Biochemist: The target is a DUF192 domain-containing protein: MFRRSVPDGYALVFPFDGADTQWLHMLFVPFAIDALWLVDGEVRKRKRLAPFVGLGRGRADTVVELPAGAADGVSVGDEVRLVE

The starting antibody Fv, numbered sequentially along each chain, is: VH: QVQLQQSDAELVKPGASVKISCKASGYRYSFGLMHWVKQKPEQGLEWIGYILTYDDETKYNEKFKGKATLTADKSSSTAYMQLNSLTSEDSAVYFCKMEPPAYWGQGTTLTVSS VL: DIVMTQSQKFMSTSLGNRVSVTCKASQNVKILLAWFQQKPGQSPKTLIYSASNRYSGVPDRFTGSGSGTDFTLTINNVQSEDLAEYFCQQYTTLPGTFGGGTKLEIK

Here is the predicted structure of the unmutated complex.
Amino acid sequence: MFRRSVPDGYALVFPFDGADTQWLHMLFVPFAIDALWLVDGEVRKRKRLAPFVGLGRGRADTVVELPAGAADGVSVGDEVRLVE
Amino acid sequence: QVQLQQSDAELVKPGASVKISCKASGYRYSFGLMHWVKQKPEQGLEWIGYILTYDDETKYNEKFKGKATLTADKSSSTAYMQLNSLTSEDSAVYFCKMEPPAYWGQGTTLTVSS
Amino acid sequence: DIVMTQSQKFMSTSLGNRVSVTCKASQNVKILLAWFQQKPGQSPKTLIYSASNRYSGVPDRFTGSGSGTDFTLTINNVQSEDLAEYFCQQYTTLPGTFGGGTKLEIK
């Protein structure tokens, strides 16, 4: 398990009460993003979402959205921390 | 959990300017796409533009260039829309909308009256 | 700009009926079309994206259909809480343009 830090200013972070299936769609989003589904800080899914049509889902207590490319070195099983 | 809270209704005179705010809570708003939408009674909805809050990139509907200016303050998780040179045609409800995923602000009513 | 036309400004129905709201685009928007519901005094709510996919939490009595230029939102088994205005929006190109809206009333 690798530990990763996400700098403030590069991420949109959605915390939830407990882990559950979380959907993410790219309605009227004109650029690609990298999305991470986390449970207890551990990456359970990583997906690049295409502009407008991208769709992803995963079990998560936290979803992290990053600019496309920002998650290129992130693997399932890595630990992610948000650094302010 | 995620909420967008817009500033209160405004009553202003023609020729003035107004700055409407849209504060995000329940997450960190450092990378996001914030759309702004105008709704006039009986005329429906118009897309004004968006701001990408991480690098302040903006795109505007040509109709609103020069009328609207979109800005964001990442430290306060707040997006702003300034409307200049107000006329009665600017009287409307204005919404912010974040994506993805979709969250809407509650709307801010602007009334331009002499 | 792509013009989105909702030819019916008002529609009336009774509880339990099936209604269809139409939306026509001035040029091909493929399937990049969304439907929104706006109840009186509230902000809009996303119902349908990509022409036919229900947004999370939307009852299955709402269905979207169509592609290209002709689109339909169908509400089966209309409920009292479905009293609202319904808008389509295309998002194939900027500016993302909306239809003029259709108000659904219960008679």

Structural biologist: All structures and outcomes here are computed predictions rather than measurements, so real binding may differ.

Biochemist: What does the first trial, VL G96F in CDR-L3, do?

Structural biologist: The glycine only grazes target F28. With phenylalanine, predicted affinity is higher, and this becomes the parent for further mutations. The ring packs against target loop residues F28 and F52, probably filling space that glycine leaves empty.

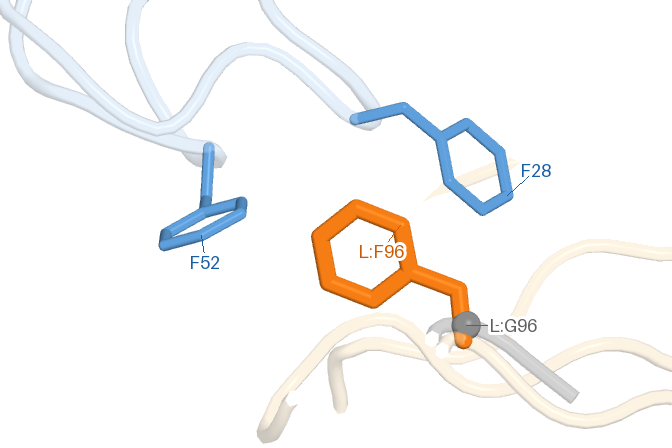
VL G96F beside target F28 and F52, with the old residue gray, the new one orange and the target blue. Here and below, any dashes link polar atoms that lie close in one sampled model; the text follows the consensus of the predictions, so the two can differ.

Biochemist: And VL A34S/Y49N?

Structural biologist: VL A34 in CDR-L1 touches target F28, while framework Y49 lies against target H25 and L27 and hydrogen-bonds to H25. The modelled interaction gets much weaker. No reliable pose emerges; lost nonpolar packing is plausible, but either mutation could be responsible.

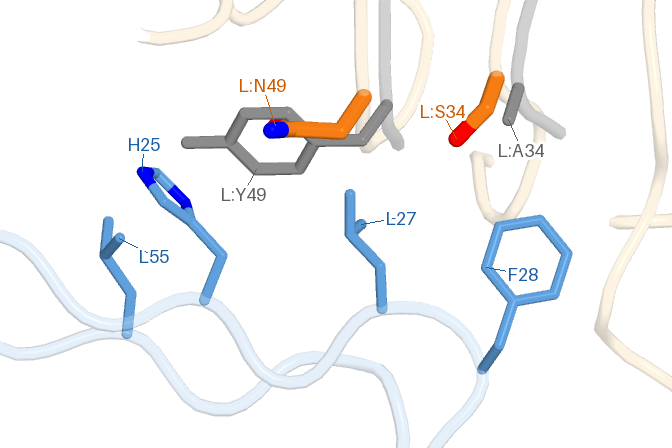
VL A34S/Y49N with target H25, L27, F28 and L55.

Biochemist: What about VH K97V/Y103W in CDR-H3?

Structural biologist: The lysine brushes target F28, and the tyrosine target F14. The pair comes out behind in the prediction. Its placement is uncertain, and those faint contacts don't explain the loss.

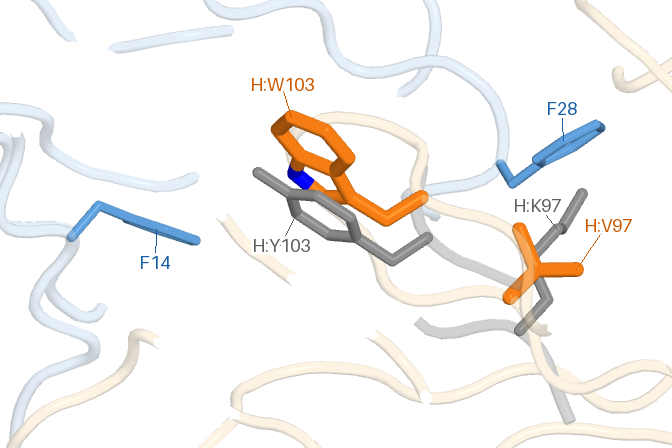
VH K97V/Y103W with target F14 and F28.

Biochemist: How does VL L32W fare?

Structural biologist: This CDR-L1 leucine rests on target F52. Predicted affinity decreases sharply. There is no dependable pose, but tryptophan may be too bulky here.

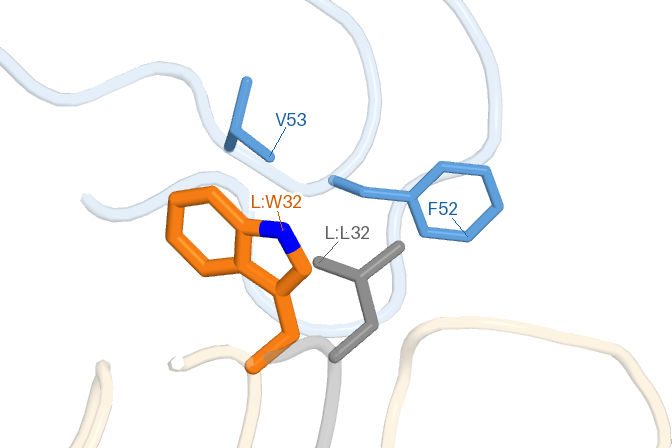
VL L32W near target F52 and V53.

Biochemist: What happens with VH Y29F?

Structural biologist: This CDR-H1 tyrosine contacts target D8, V13 and L82. Removing its hydroxyl is predicted to be deleterious. The hydroxyl may suit these partly polar surroundings, though the variant's pose is too uncertain to tell.

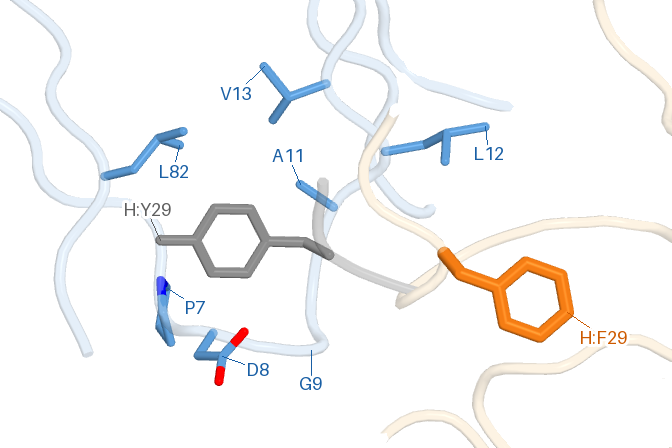
VH Y29F laid onto the parent's pose, near target D8, V13 and L82.

Biochemist: And VH K97L/E99Y, back in CDR-H3?

Structural biologist: VH K97 skims target F28, and VH E99 packs against it. Predicted affinity is lower. Both charges disappear together and no clear pose results, so the cause stays open.

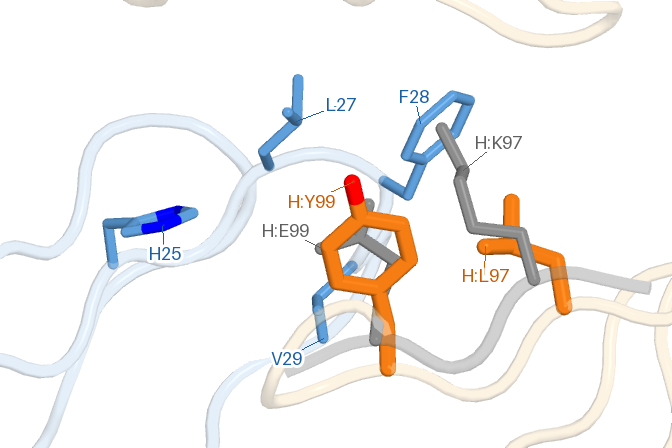
VH K97L/E99Y with target H25, L27, F28 and V29.

Biochemist: What does VH L33N do?

Structural biologist: This CDR-H1 leucine sits against target V29 and F31. The variant comes out far behind in the prediction. It cannot be placed reliably; polar asparagine probably suits that hydrophobic patch poorly.

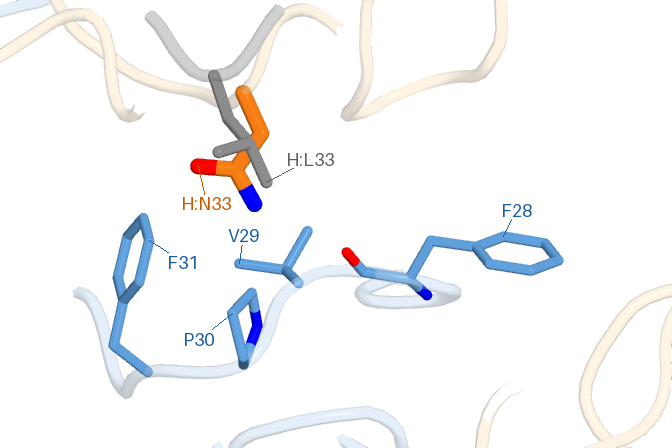
VH L33N laid onto the parent's pose, beside target F28 through F31.

Biochemist: And tryptophan there, in VH L33W/VL Y49Q?

Structural biologist: That replaces both the leucine on target V29 and F31 and the tyrosine on target H25 and L27. Predicted affinity is much lower. Without a trustworthy pose, I can only suggest crowding by tryptophan, loss of the tyrosine ring, or both.

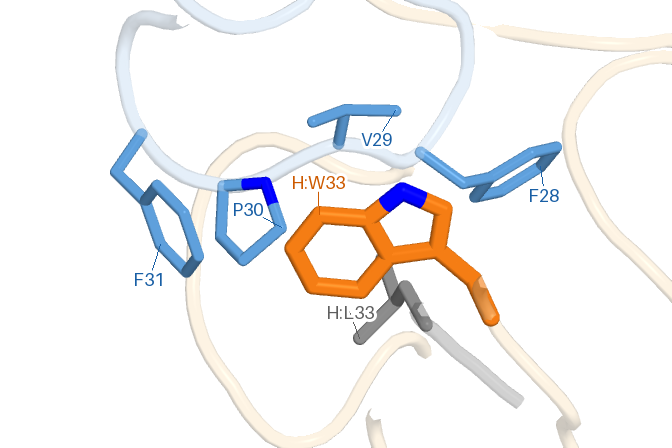
VH L33W beside target F28 through F31.

Biochemist: What about VH L52Y in CDR-H2?

Structural biologist: The leucine contacts target F31. The modelled interaction gets stronger, so the mutation joins VL G96F in the parent. Tyrosine still meets F31, perhaps with a better fit, and elsewhere VH Y29 gains a hydrogen bond to the backbone of target L82.

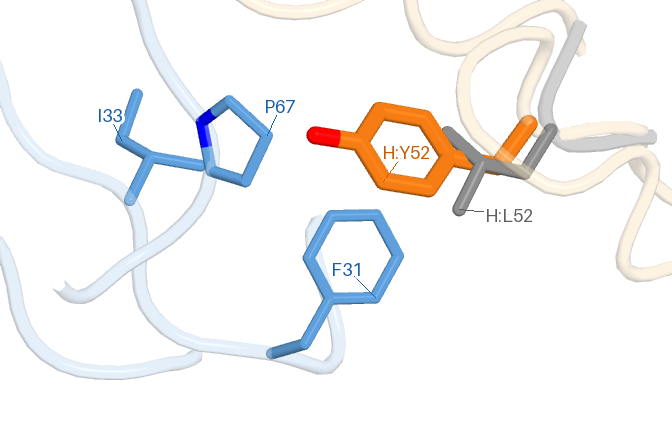
VH L52Y with target F31, I33 and P67.

Biochemist: How does VL Q90I compare?

Structural biologist: This CDR-L3 glutamine hardly reaches target F28. The mutation is predicted to be neutral and isn't kept. Isoleucine is equally peripheral, which may explain why.

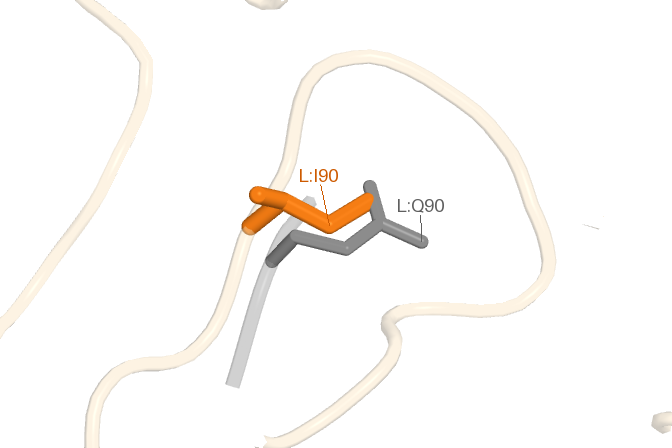
VL Q90I, with no target residue close enough to draw.

Biochemist: And VH S30T in CDR-H1?

Structural biologist: The serine lightly touches target G9, A11 and L12. Predicted affinity is about the same, and the parent stays. Threonine still brushes A11 and L12, so its extra methyl apparently adds little.

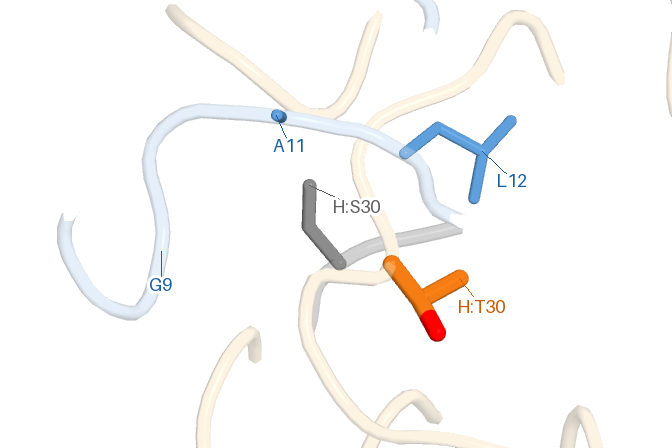
VH S30T near target G9, A11 and L12.

Biochemist: What comes of VH M34I/Y52N?

Structural biologist: VH M34 in CDR-H1 has no consistent target contact, while VH Y52 lies on target F31. The pair comes out level in the prediction and isn't adopted. Isoleucine also lacks steady contact, and asparagine still meets F31. A ring at VH 52 therefore seems dispensable, at least alongside M34I.

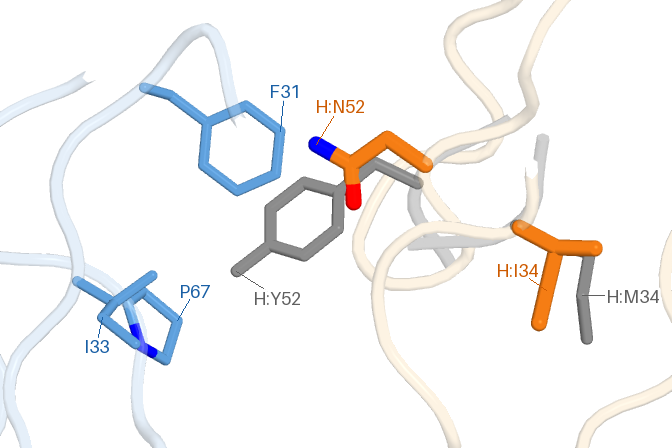
VH M34I/Y52N with target F31, I33 and P67.

Biochemist: What about VH E99N?

Structural biologist: In the current parent, this glutamate only skirts target H25, L27, F28 and V29. Predicted affinity decreases greatly, and no convincing pose remains. The contacts don't explain it; glutamate's charge or length might support the shape of CDR-H3.

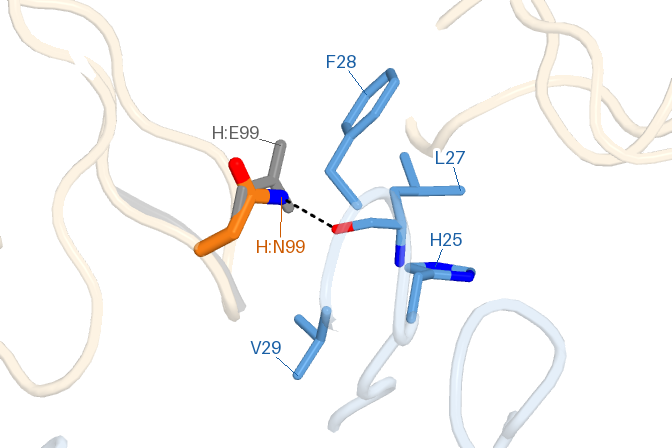
VH E99N with target H25, L27, F28 and V29.

Biochemist: And VH S30G/G32P?

Structural biologist: The serine grazes target G9, A11 and L12, and the glycine, also in CDR-H1, has no stable contact. Predicted affinity increases, and both mutations enter the parent. VH G30 makes a backbone-to-backbone hydrogen bond with target A11, and VH P32 packs against target L12. Glycine may permit a closer approach while proline stiffens the loop, though their effects aren't separated. The gain comes despite losing the VH Y29 hydrogen bond and a salt bridge from VH R28 to target E84.

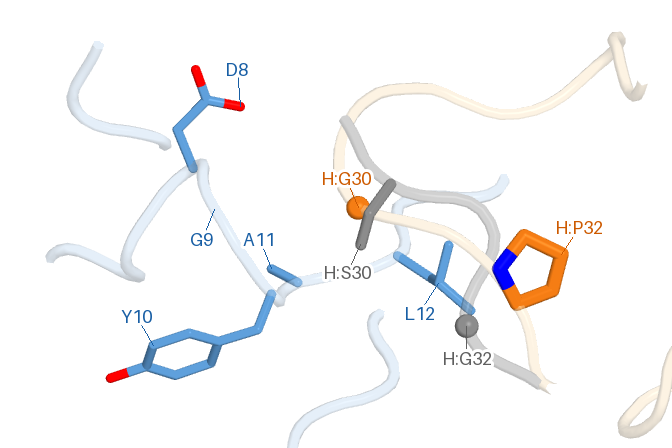
VH S30G/G32P beside target D8 through L12.

Biochemist: How does VH Y54V/VL Y55H fare?

Structural biologist: VH Y54 in CDR-H2 covers target Y10 and P67; VL Y55 in CDR-L2 covers target H25 and L27. The pair is predicted to be strongly deleterious. Valine keeps its partners, whereas histidine merely brushes H25. That hints at lost VL packing, but the smaller valine could contribute too.

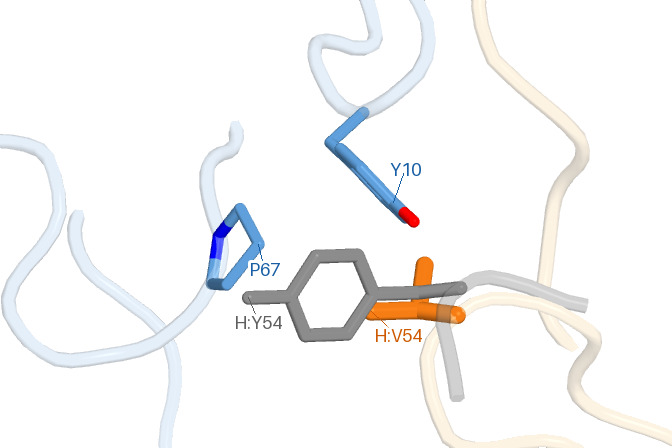
VH Y54V with target Y10 and P67.

Biochemist: What happens with VL Q89A/Q90I?

Structural biologist: In CDR-L3, Q89 presses against target F28, which Q90 scarcely touches. The pair comes out ahead in the prediction and is carried forward. Both new residues only graze F28, while target F52 trades VL L32 for VL T92 and L94. Since Q90I alone is neutral in an earlier parent, Q89A or the combination probably matters, perhaps by removing a polar group beside F28.

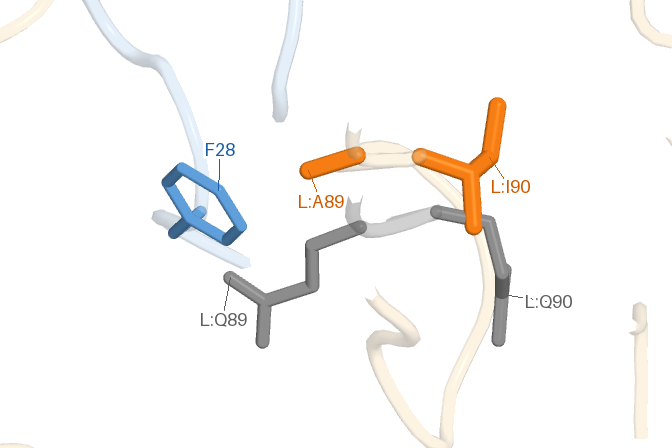
VL Q89A/Q90I near target F28.

Biochemist: And VL Y91L?

Structural biologist: This CDR-L3 tyrosine lies against target L27 and F28. The modelled interaction becomes far weaker. Leucine reaches both, but VH G30 loses its hydrogen bond to target A11, and VL L94 its packing with target F52. The broad ring may help position the whole Fv.

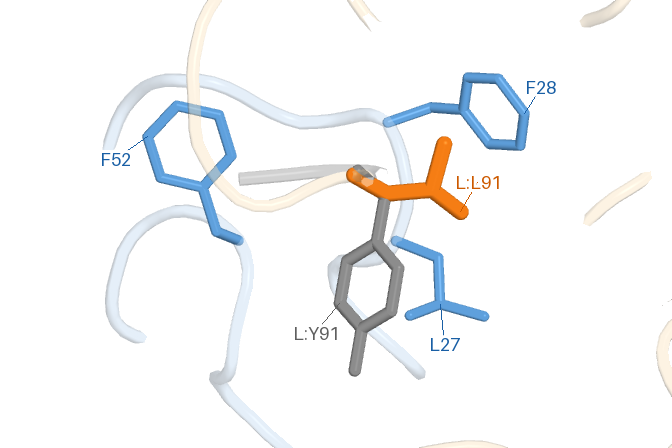
VL Y91L with target L27, F28 and F52.

Biochemist: Which design is best overall?

Structural biologist: The one carrying VH S30G/G32P/L52Y and VL Q89A/Q90I/G96F. Its predicted affinity is far higher than the starting design's, and its interface is modelled with confidence. Its sequence is: VH: QVQLQQSDAELVKPGASVKISCKASGYRYGFPLMHWVKQKPEQGLEWIGYIYTYDDETKYNEKFKGKATLTADKSSSTAYMQLNSLTSEDSAVYFCKMEPPAYWGQGTTLTVSS VL: DIVMTQSQKFMSTSLGNRVSVTCKASQNVKILLAWFQQKPGQSPKTLIYSASNRYSGVPDRFTGSGSGTDFTLTINNVQSEDLAEYFCAIYTTLPFTFGGGTKLEIK

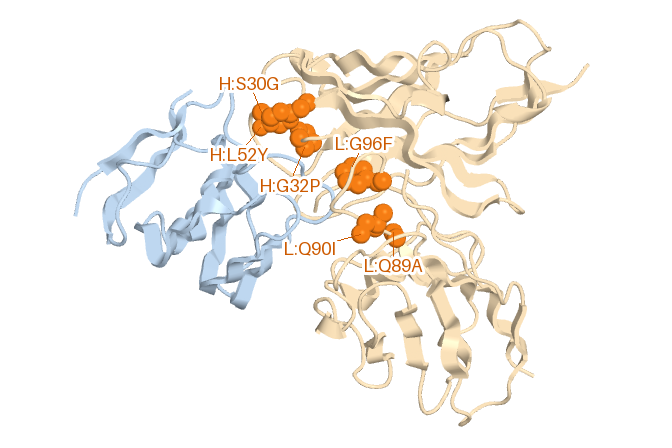
The final complex, with the target pale blue, the binder pale orange and side chains that differ from the start as orange spheres.

Biochemist: So what does this target want from a binder?

Structural biologist: The predictions favor close hydrophobic packing around the target's L27 to F31 loop and its F52. That means aromatic rings at VL 91 and 96, leucine at VH 33, and probably a small residue at VL 89, paired here with isoleucine at VL 90. They also favor keeping VL Y49 and Y55 against target H25, and VH Y54 against target Y10 and P67, although that evidence comes from paired mutations.

Along target A11 to V13, they favor a CDR-H1 that offers backbone hydrogen bonds, with tyrosine at VH 29, glycine at 30 and proline at 32. Against target F31, tyrosine is preferred to leucine at VH 52, though asparagine may also serve.

They disfavor tryptophan at VL 32, asparagine at VH 33, leucine at VL 91, and replacing VH E99, however light its contacts look.